# Nanobody design against a bacterial YdhG-like protein

The nanobody covers a patch of a bacterial YdhG-like domain-containing protein where strands display hydrophobic side chains and neighbouring loops add an exposed tryptophan and several basic residues.

Target sequence: MKELDHPLKKEVEVVRRLILGVDPEIREGIKWNAPSFRTTEHFATFNLRAKDRIRLILHFGAKVKATAKEGIEVADPSGLLEWLARDRCLVSFSDKNDVEAKRGALEAVIREWMRWV

Starting nanobody: QVQLVESGGGLVQAGGSLRLSCAASRSTDEMFYVGWYRQAPGKQRELVADIFLGEDPVYADSVKGRFTIARDNAKNTAYLQMNSLKPEDTAVYYCNAEIFDDDGEELWGQGTQVTVSS

Computed backbone of the complex, before any changes:
Amino acid sequence: MKELDHPLKKEVEVVRRLILGVDPEIREGIKWNAPSFRTTEHFATFNLRAKDRIRLILHFGAKVKATAKEGIEVADPSGLLEWLARDRCLVSFSDKNDVEAKRGALEAVIREWMRWV
Amino acid sequence: QVQLVESGGGLVQAGGSLRLSCAASRSTDEMFYVGWYRQAPGKQRELVADIFLGEDPVYADSVKGRFTIARDNAKNTAYLQMNSLKPEDTAVYYCNAEIFDDDGEELWGQGTQVTVSS
């Protein structure tokens, strides 16, 4: 992370720390050529191709894909999630203020998402 | 293993059009990112256009209004429609994609030559 060449690298670091702080079992890794977070399987991965925003993809591994076909329910009262597929969501952050505004919602969503991992 | 197969390149007169295709082989998962890049002789590879699932396409200034990127999710295929081609567009064009699968690999095609004659 310290060597990340991204205009929003400080904000990426904040999001990274938020995710890691949700549960002590969360570990860091690399998936899709970007920083990723896992327990048994990777479930949250950055996409940093855009320079004007941060994208975080919530997803499952192969084992959970069969379960996802029967439906996944994740509480999202603030509308943080953009569903890309039945088992994939996008969360976006535009700047420092946006990260702070979404902090609590992100932590809650990550906790809910992990129950399906 | 999933592979990207590019097609549609060739020789064309200035002002002409070509349509490049990029298909993901043996994958039922969606491409959530597709980008077209090009590299002319002696130059660095540059982004031409890309599209992230759920968002509007992004274009390099040099191709805006002339090129259009599109996806056909049913065929797991991406296209680059290139109109009003100029000699400056001559390059090898590469498809780059990221697909929702467990391996999570970034995929590149082998490249397809586009040559625009004056």
């Amino acid at each position: 992370m310290k060597e990340l060449d991204h205009p929003l690298k400080k904000e990426v670091e904040v999001v990274r720390r938020l995710i890691l702080g949700v549960d002590p079992e969360i570990r860091e890794g690399i998936k899709w050529n970007a920083p990723s977070f896992r327990t048994t399987e990777h479930f949250a991965t950055f996409n940093l191709r855009a320079k004007d925003r941060i994208r975080l993809i919530l997803h499952f591994g192969a084992k959970v894909k069969a379960t996802a076909k029967e439906g996944i329910e994740v509480a999202d009262p603030s509308g943080l999630l953009e569903w890309l597929a039945r088992d994939r969501c996008l969360v976006s952050f535009s700047d420092k203020n946006d990260v702070e505004a979404k902090r609590g919602a992100l932590e809650a969503v990550i906790r809910e998402w992990m129950r399906w991992v | 293993q999933v592979q990207l197969v590019e097609s549609g390149g060739g020789l064309v007169q200035a002002g002409g059009s070509l349509r490049l295709s990029c298909a993901a082989s043996r994958s039922t998962d969606e491409m959530f990112y597709v980008g077209w890049y090009r590299q002319a002789p002696g130059k660095q590879r540059e982004l031409v256009a890309d599209i992230f699932l759920g968002e509007d396409p992004v274009y390099a200034d040099s191709v805006k209004g002339r090129f259009t990127i599109a996806r056909d999710n049913a065929k797991n295929t991406a296209y680059l429609q290139m109109n009003s081609l100029k000699p400056e567009d001559t390059a090898v064009y590469y498809c780059n994609a990221e697909i929702f699968d467990d391996d999570g690999e970034e995929l590149w095609g082998q490249g397809t030559q586009v040559t625009v004659s004056s």

All structures and binding outcomes here come from computation, and none has been measured. Numbering runs sequentially along each chain rather than following an antibody scheme. Residues belong to the nanobody unless labelled as the target's, and each round modifies, and is compared with, the best design so far.

## Round 1: F52->S and N96->S

F52 in CDR2 lies against target N47, R55, I57 and L90, while N96 in CDR3 hydrogen-bonds to target R49. With both replaced, predicted binding is weaker, and no reliable pose emerges. Serine probably leaves empty space, although either replacement could be responsible.

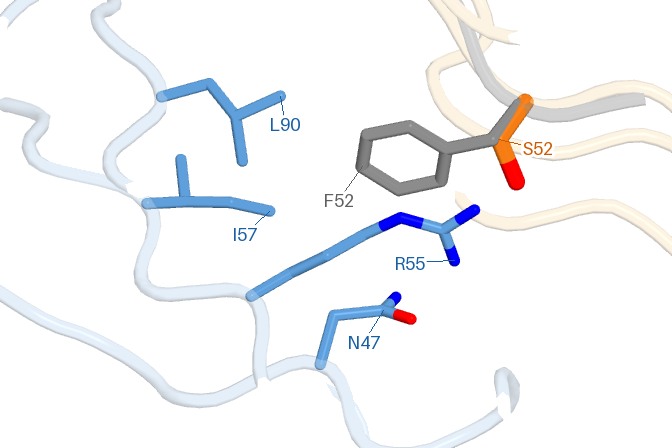
F52->S overlaid on the earlier pose near target N47, R55, I57 and L90, with the old side chain gray, the new one orange and target residues blue. In every panel, a dashed line is a polar contact in that particular model; the text counts only contacts that most of the models share.

## Round 2: E55->F

E55 in CDR2 forms salt bridges with target R53 and R55. Predicted affinity decreases with phenylalanine, and the binder's placement becomes uncertain. A nonpolar ring may be a poor partner for this charged patch.

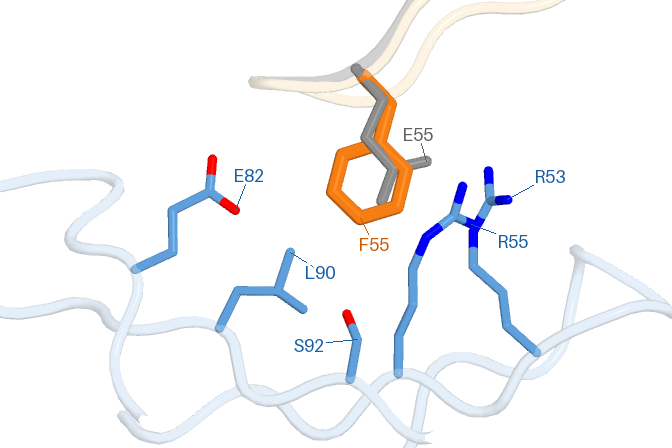
E55->F overlaid on the earlier pose near target R53, R55 and E82.

## Round 3: F32->V

F32 in CDR1 rests against target W32 and I57. Valine reduces predicted binding and gives no dependable pose. It is probably too short to cover these hydrophobic residues.

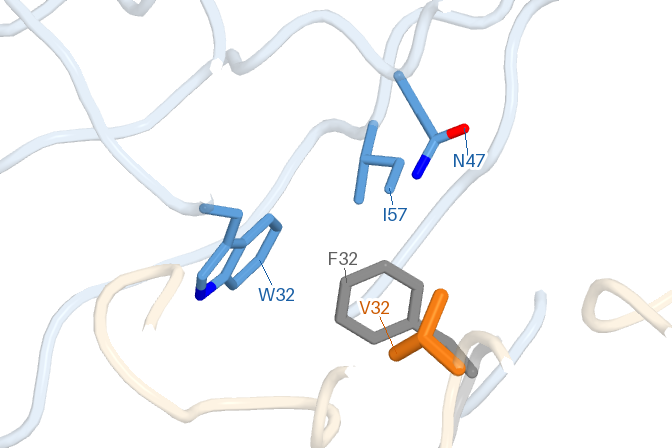
F32->V overlaid on the earlier pose near target W32 and I57.

## Round 4: V58->T, E98->D and D102->Y

V58 in CDR2 has no lasting target contact. In CDR3, E98 hydrogen-bonds to target N47 and pairs with target R49, while D102 hydrogen-bonds to target K31 and A62. Predicted affinity increases greatly, and all three replacements carry forward.

D98 keeps the glutamate's partners, and T58 makes no consistent contact. Y102 forms a backbone hydrogen bond with target W32. D103 now meets target K31 and bonds to the backbone of target W32, while D29 loses its salt bridge to target K65. CDR3 may sit better along this target loop, but the round cannot separate the contributions.

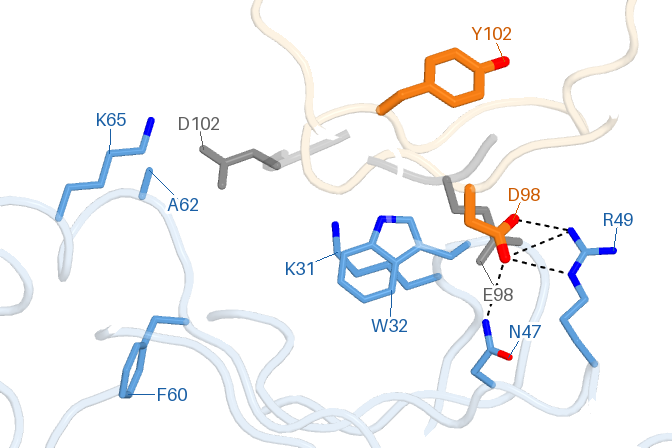
E98->D and D102->Y near target K31, W32, N47 and R49.

## Round 5: F52->Y, Y102->D and G104->L

F52 contacts target N47, R55, I57 and L90, Y102 bonds to target W32, and G104 in CDR3 grazes target N33. Predicted binding is much weaker, with no trustworthy pose. A buried hydroxyl at 52, the lost ring at 102 or added bulk at 104 could each contribute.

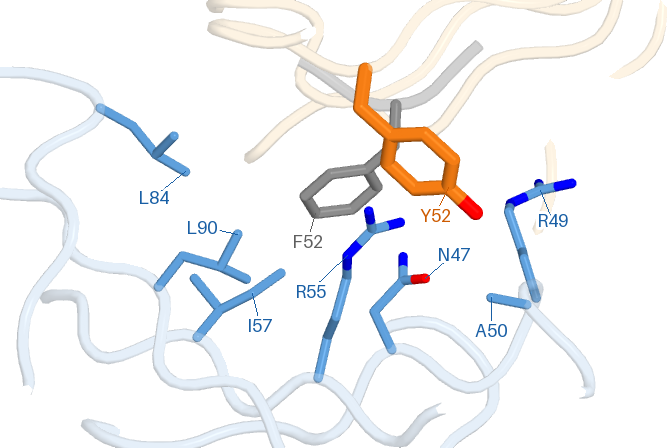
F52->Y near target N47, R55, I57 and L90.

## Round 6: F52->L

Leucine alone replaces the ring that lies against target N47, R55, I57 and L90. Predicted affinity falls sharply. The binder adopts a different pose, with L52 against target N47 and R49. Hydrophobicity seems insufficient here without phenylalanine's flat shape.

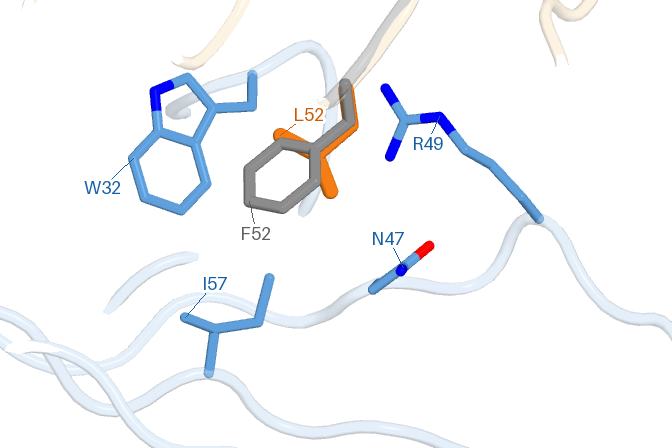
F52->L near target N47, R49 and I57, with the old binder overlaid on the new pose.

## Round 7: F32->Y

This adds a hydroxyl to the ring touching target W32 and I57. Predicted binding is greatly reduced. Y32 also reaches target L84 and R88, but the pose shifts: F100 and Y102 lose their backbone bonds to target W32, and D103 its contact with target K31. Accommodating the hydroxyl probably displaces CDR3.

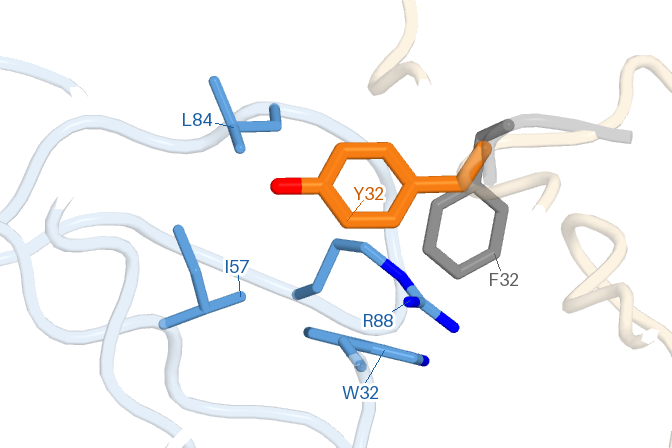
F32->Y near target W32, I57, L84 and R88, with the old binder overlaid on the new pose.

## Round 8: Y33->L and D103->P

Y33 in CDR1 leans on target R49, while D103 touches target K31 and bonds to the backbone of target W32. The pair makes predicted binding far weaker and leaves the pose unresolved. Leucine removes a ring beside arginine, and proline removes a carboxylate and constrains the loop; either might matter.

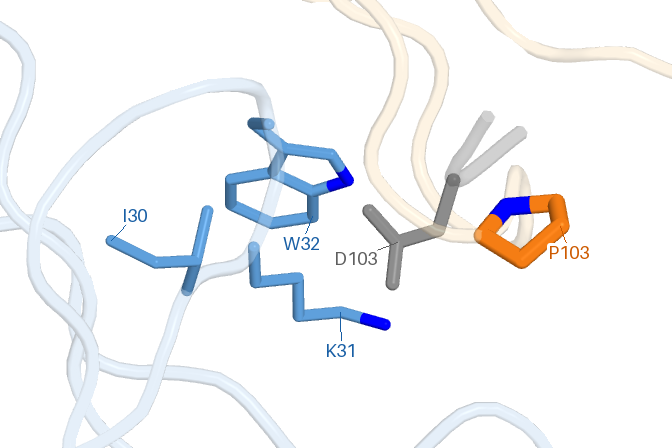
D103->P near target I30, K31 and W32.

## Round 9: Y33->R

Arginine takes the place of the tyrosine beside target R49. Predicted affinity decreases steeply, and no convincing pose is found. Repulsion between the arginines is a likely cause.

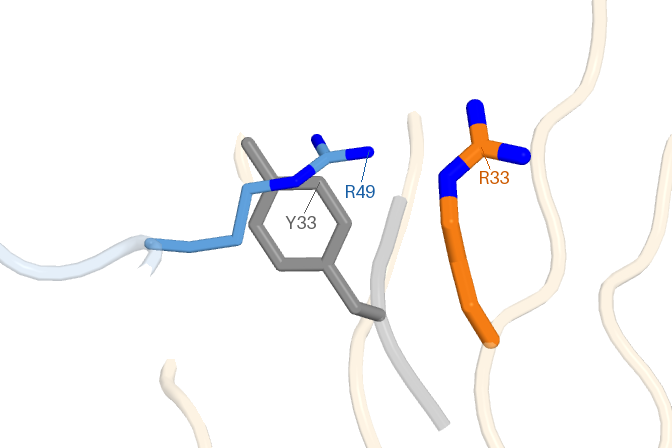
Y33->R beside target R49.

## Round 10: F100->W

F100 in CDR3 contacts target W32 and R88 and forms a backbone bond with the former. Predicted binding is improved, so tryptophan is kept. W100 preserves those contacts and extends to target I57 and L84, while D103 gains a salt bridge with target K31. The larger ring probably fills spare hydrophobic space.

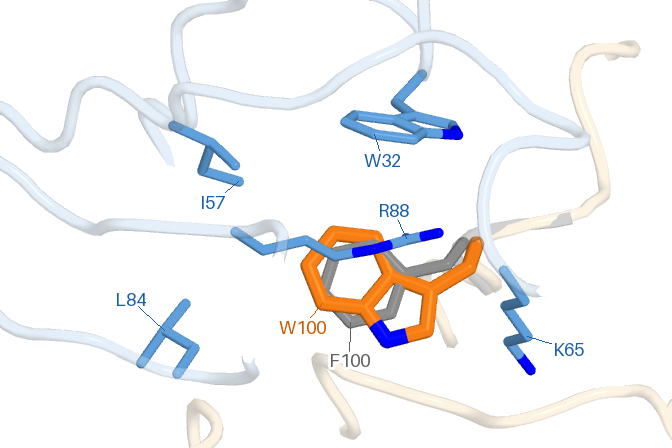
F100->W near target W32, I57, L84 and R88.

## Round 11: D98->Y

D98 hydrogen-bonds to target N47 and forms a salt bridge with target R49. With tyrosine, predicted binding is much weaker and the pose is uncertain. The ring cannot neutralize the arginine and may crowd the site.

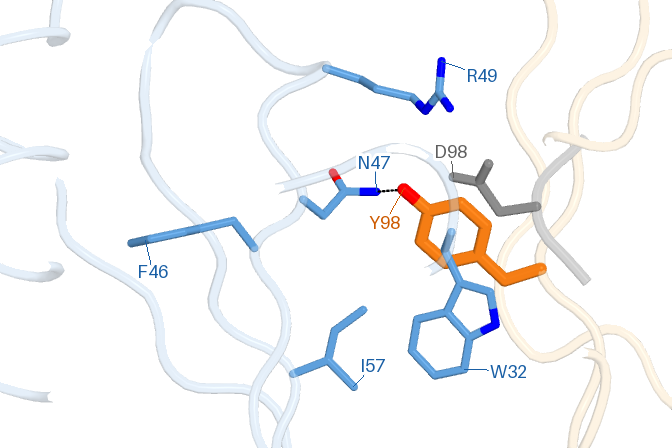
D98->Y near target W32, N47 and R49.

## Round 12: E55->Y

In the best design so far, E55 pairs with target R53 and R55, touches target L90 and sits near the like-charged target E82. Tyrosine causes a large decrease in predicted affinity.

Y55 contacts target R55 and L90 and hydrogen-bonds to target E82. The pose shifts, costing the bonds from D98 to target N47 and from W100 to target W32, plus D103's packing against target K31. The new contacts apparently cannot offset these losses and the missing salt bridges.

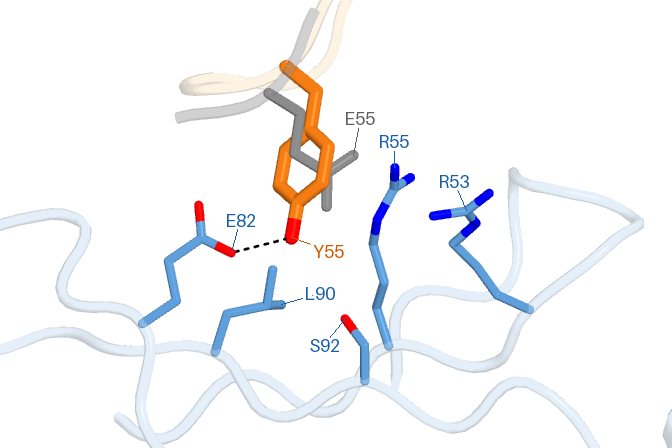
E55->Y near target R53, R55, E82 and L90.

## Round 13: T28->I, F32->W and Y102->F

T28 in CDR1 has no persistent target contact, F32 touches target W32 and I57, and Y102 bonds to target W32. Predicted binding is strongly reduced, without a credible pose. Crowding at 32 would agree with round 7, but the other replacements may contribute.

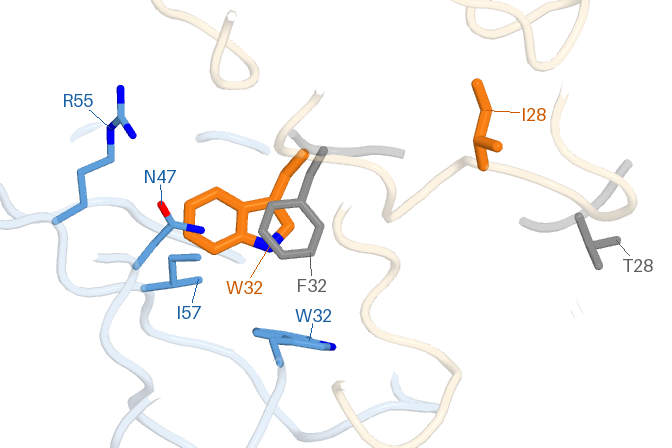
F32->W and T28->I overlaid on the earlier pose, with target W32, N47, R55 and I57.

## Round 14: E55->W

Tryptophan replaces the glutamate paired with target R53 and R55. Predicted binding is far weaker. W55 lies against target R55, I57, L84 and L90 in a different pose. As with phenylalanine and tyrosine, a bulky neutral ring seems ill suited to this position's charged surroundings.

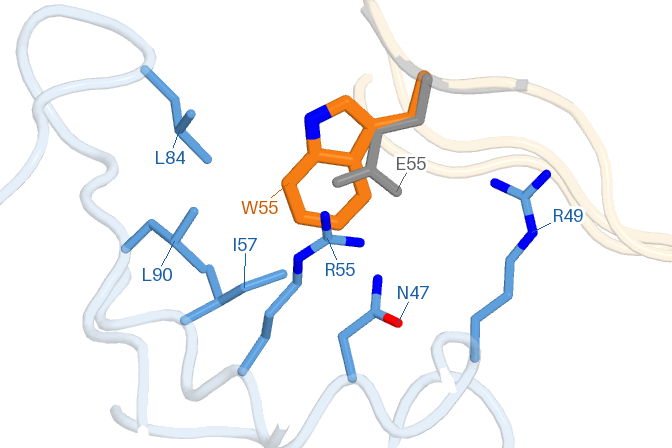
E55->W near target R55, I57, L84 and L90, with the old binder overlaid on the new pose.

## Round 15: Y33->D

An acid replaces the ring resting on target R49. Predicted affinity decreases. D33 forms a salt bridge with that arginine and hydrogen-bonds to target N47, but D98 loses its bond to target N47, E106 its bridge to target R49, and W100 its backbone bond to target W32. The new acid may merely compete with existing ones while giving up aromatic packing.

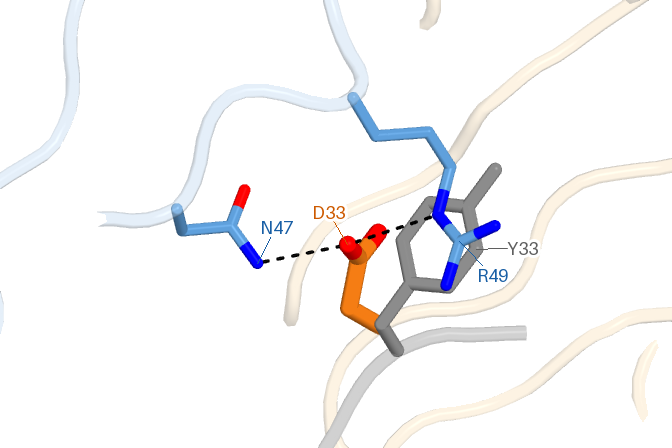
Y33->D near target N47 and R49.

## Round 16: Y33->F and E55->R

Y33 touches target R49, and E55 pairs with target R53 and R55 close to target E82. Predicted binding is stronger, and both replacements enter the best design so far.

F33 contacts target N47 and R49. The binder's R55 touches target L84 and forms a salt bridge with target E82. D50 now pairs with target R55, and framework L47 meets target R49 and A50, though the D98 bond to target N47 and E106 bridge to target R49 disappear. Turning repulsion from target E82 into attraction may help, but neither replacement is tested alone.

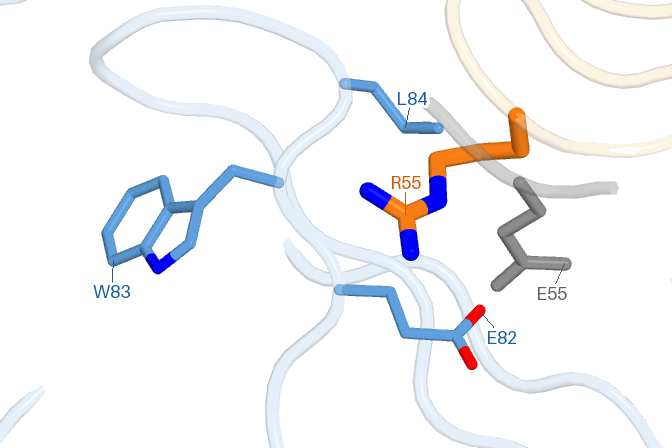
E55->R near target E82, W83 and L84, with the old binder overlaid on the new pose.

## Round 17: T58->Y

By now, T58 touches target R53 and hydrogen-bonds to target R55. Predicted affinity increases with tyrosine, which is retained. Y58 spreads across target A50, D52 and R53, and D56 gains salt bridges to target R53 and R55. The binder's R55 loses its bridge to target E82, and W100 its contact with target L84. Broader loop coverage and the new charge pairs probably outweigh those losses.

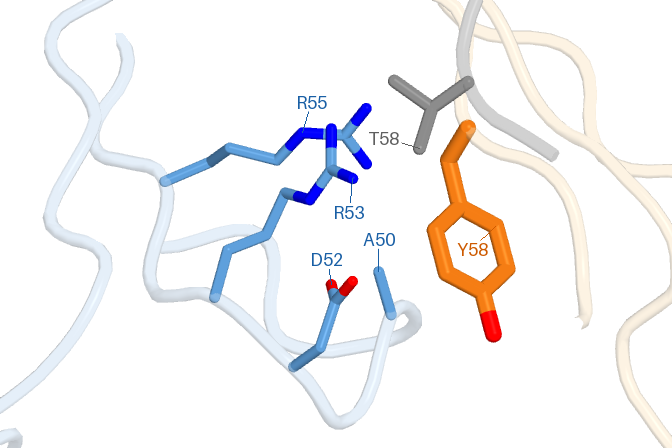
T58->Y near target A50, D52, R53 and R55.

## Round 18: Y102->D

This restores the original aspartate where tyrosine makes a backbone bond with target W32. Predicted binding is reduced, so tyrosine stays. D102 only brushes target K31, A62 and K63. E30 gains a bridge to target R88, but D56 loses its bridge to target R53 and F52 its contact with target L90. Tyrosine may stabilize the loop's shape, though a backbone bond alone does not explain the side-chain preference.

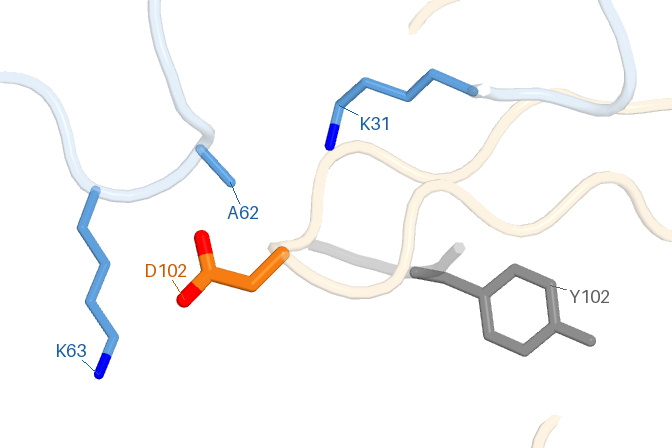
Y102->D near target K31, A62 and K63, with the old binder overlaid on the new pose.

## The resulting design

The best design comes from round 17 and carries Y33->F, E55->R, V58->Y, E98->D, F100->W and D102->Y. Its predicted binding is much stronger than the start's, and its interface is modelled with confidence.

Final nanobody: QVQLVESGGGLVQAGGSLRLSCAASRSTDEMFFVGWYRQAPGKQRELVADIFLGRDPYYADSVKGRFTIARDNAKNTAYLQMNSLKPEDTAVYYCNADIWDYDGEELWGQGTQVTVSS

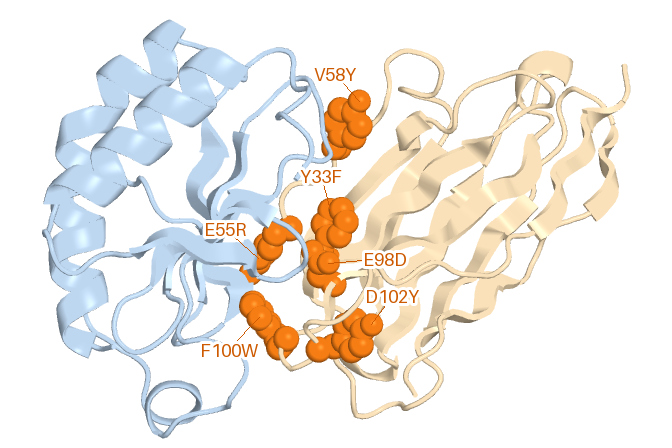
The final complex, with the target pale blue, the binder pale orange and side chains that differ from the start as orange spheres.

## What this target wants from a binder

The predictions favor an aromatic core over target W32, I57, L84 and L90, with phenylalanine at 32 and 52 and tryptophan at 100. Around it, they favor tyrosine at 58 against the target's A50–R53 loop, and tyrosine over aspartate at 102, where CDR3 hydrogen-bonds along target W32.

In the modelled interface, acids meet the basic residues: D98 pairs with target R49, D103 with target K31, and D50 and D56 with target R55. Position 33 fares best with an aromatic ring. Position 55 suits a long charged side chain, with arginine favored in combination with F33.

The predictions argue against resizing F32 or F52, placing aromatics at 55 or tyrosine at 98, and putting either charge at 33. New local contacts tend not to pay when they cost CDR3 its backbone bonds to target W32.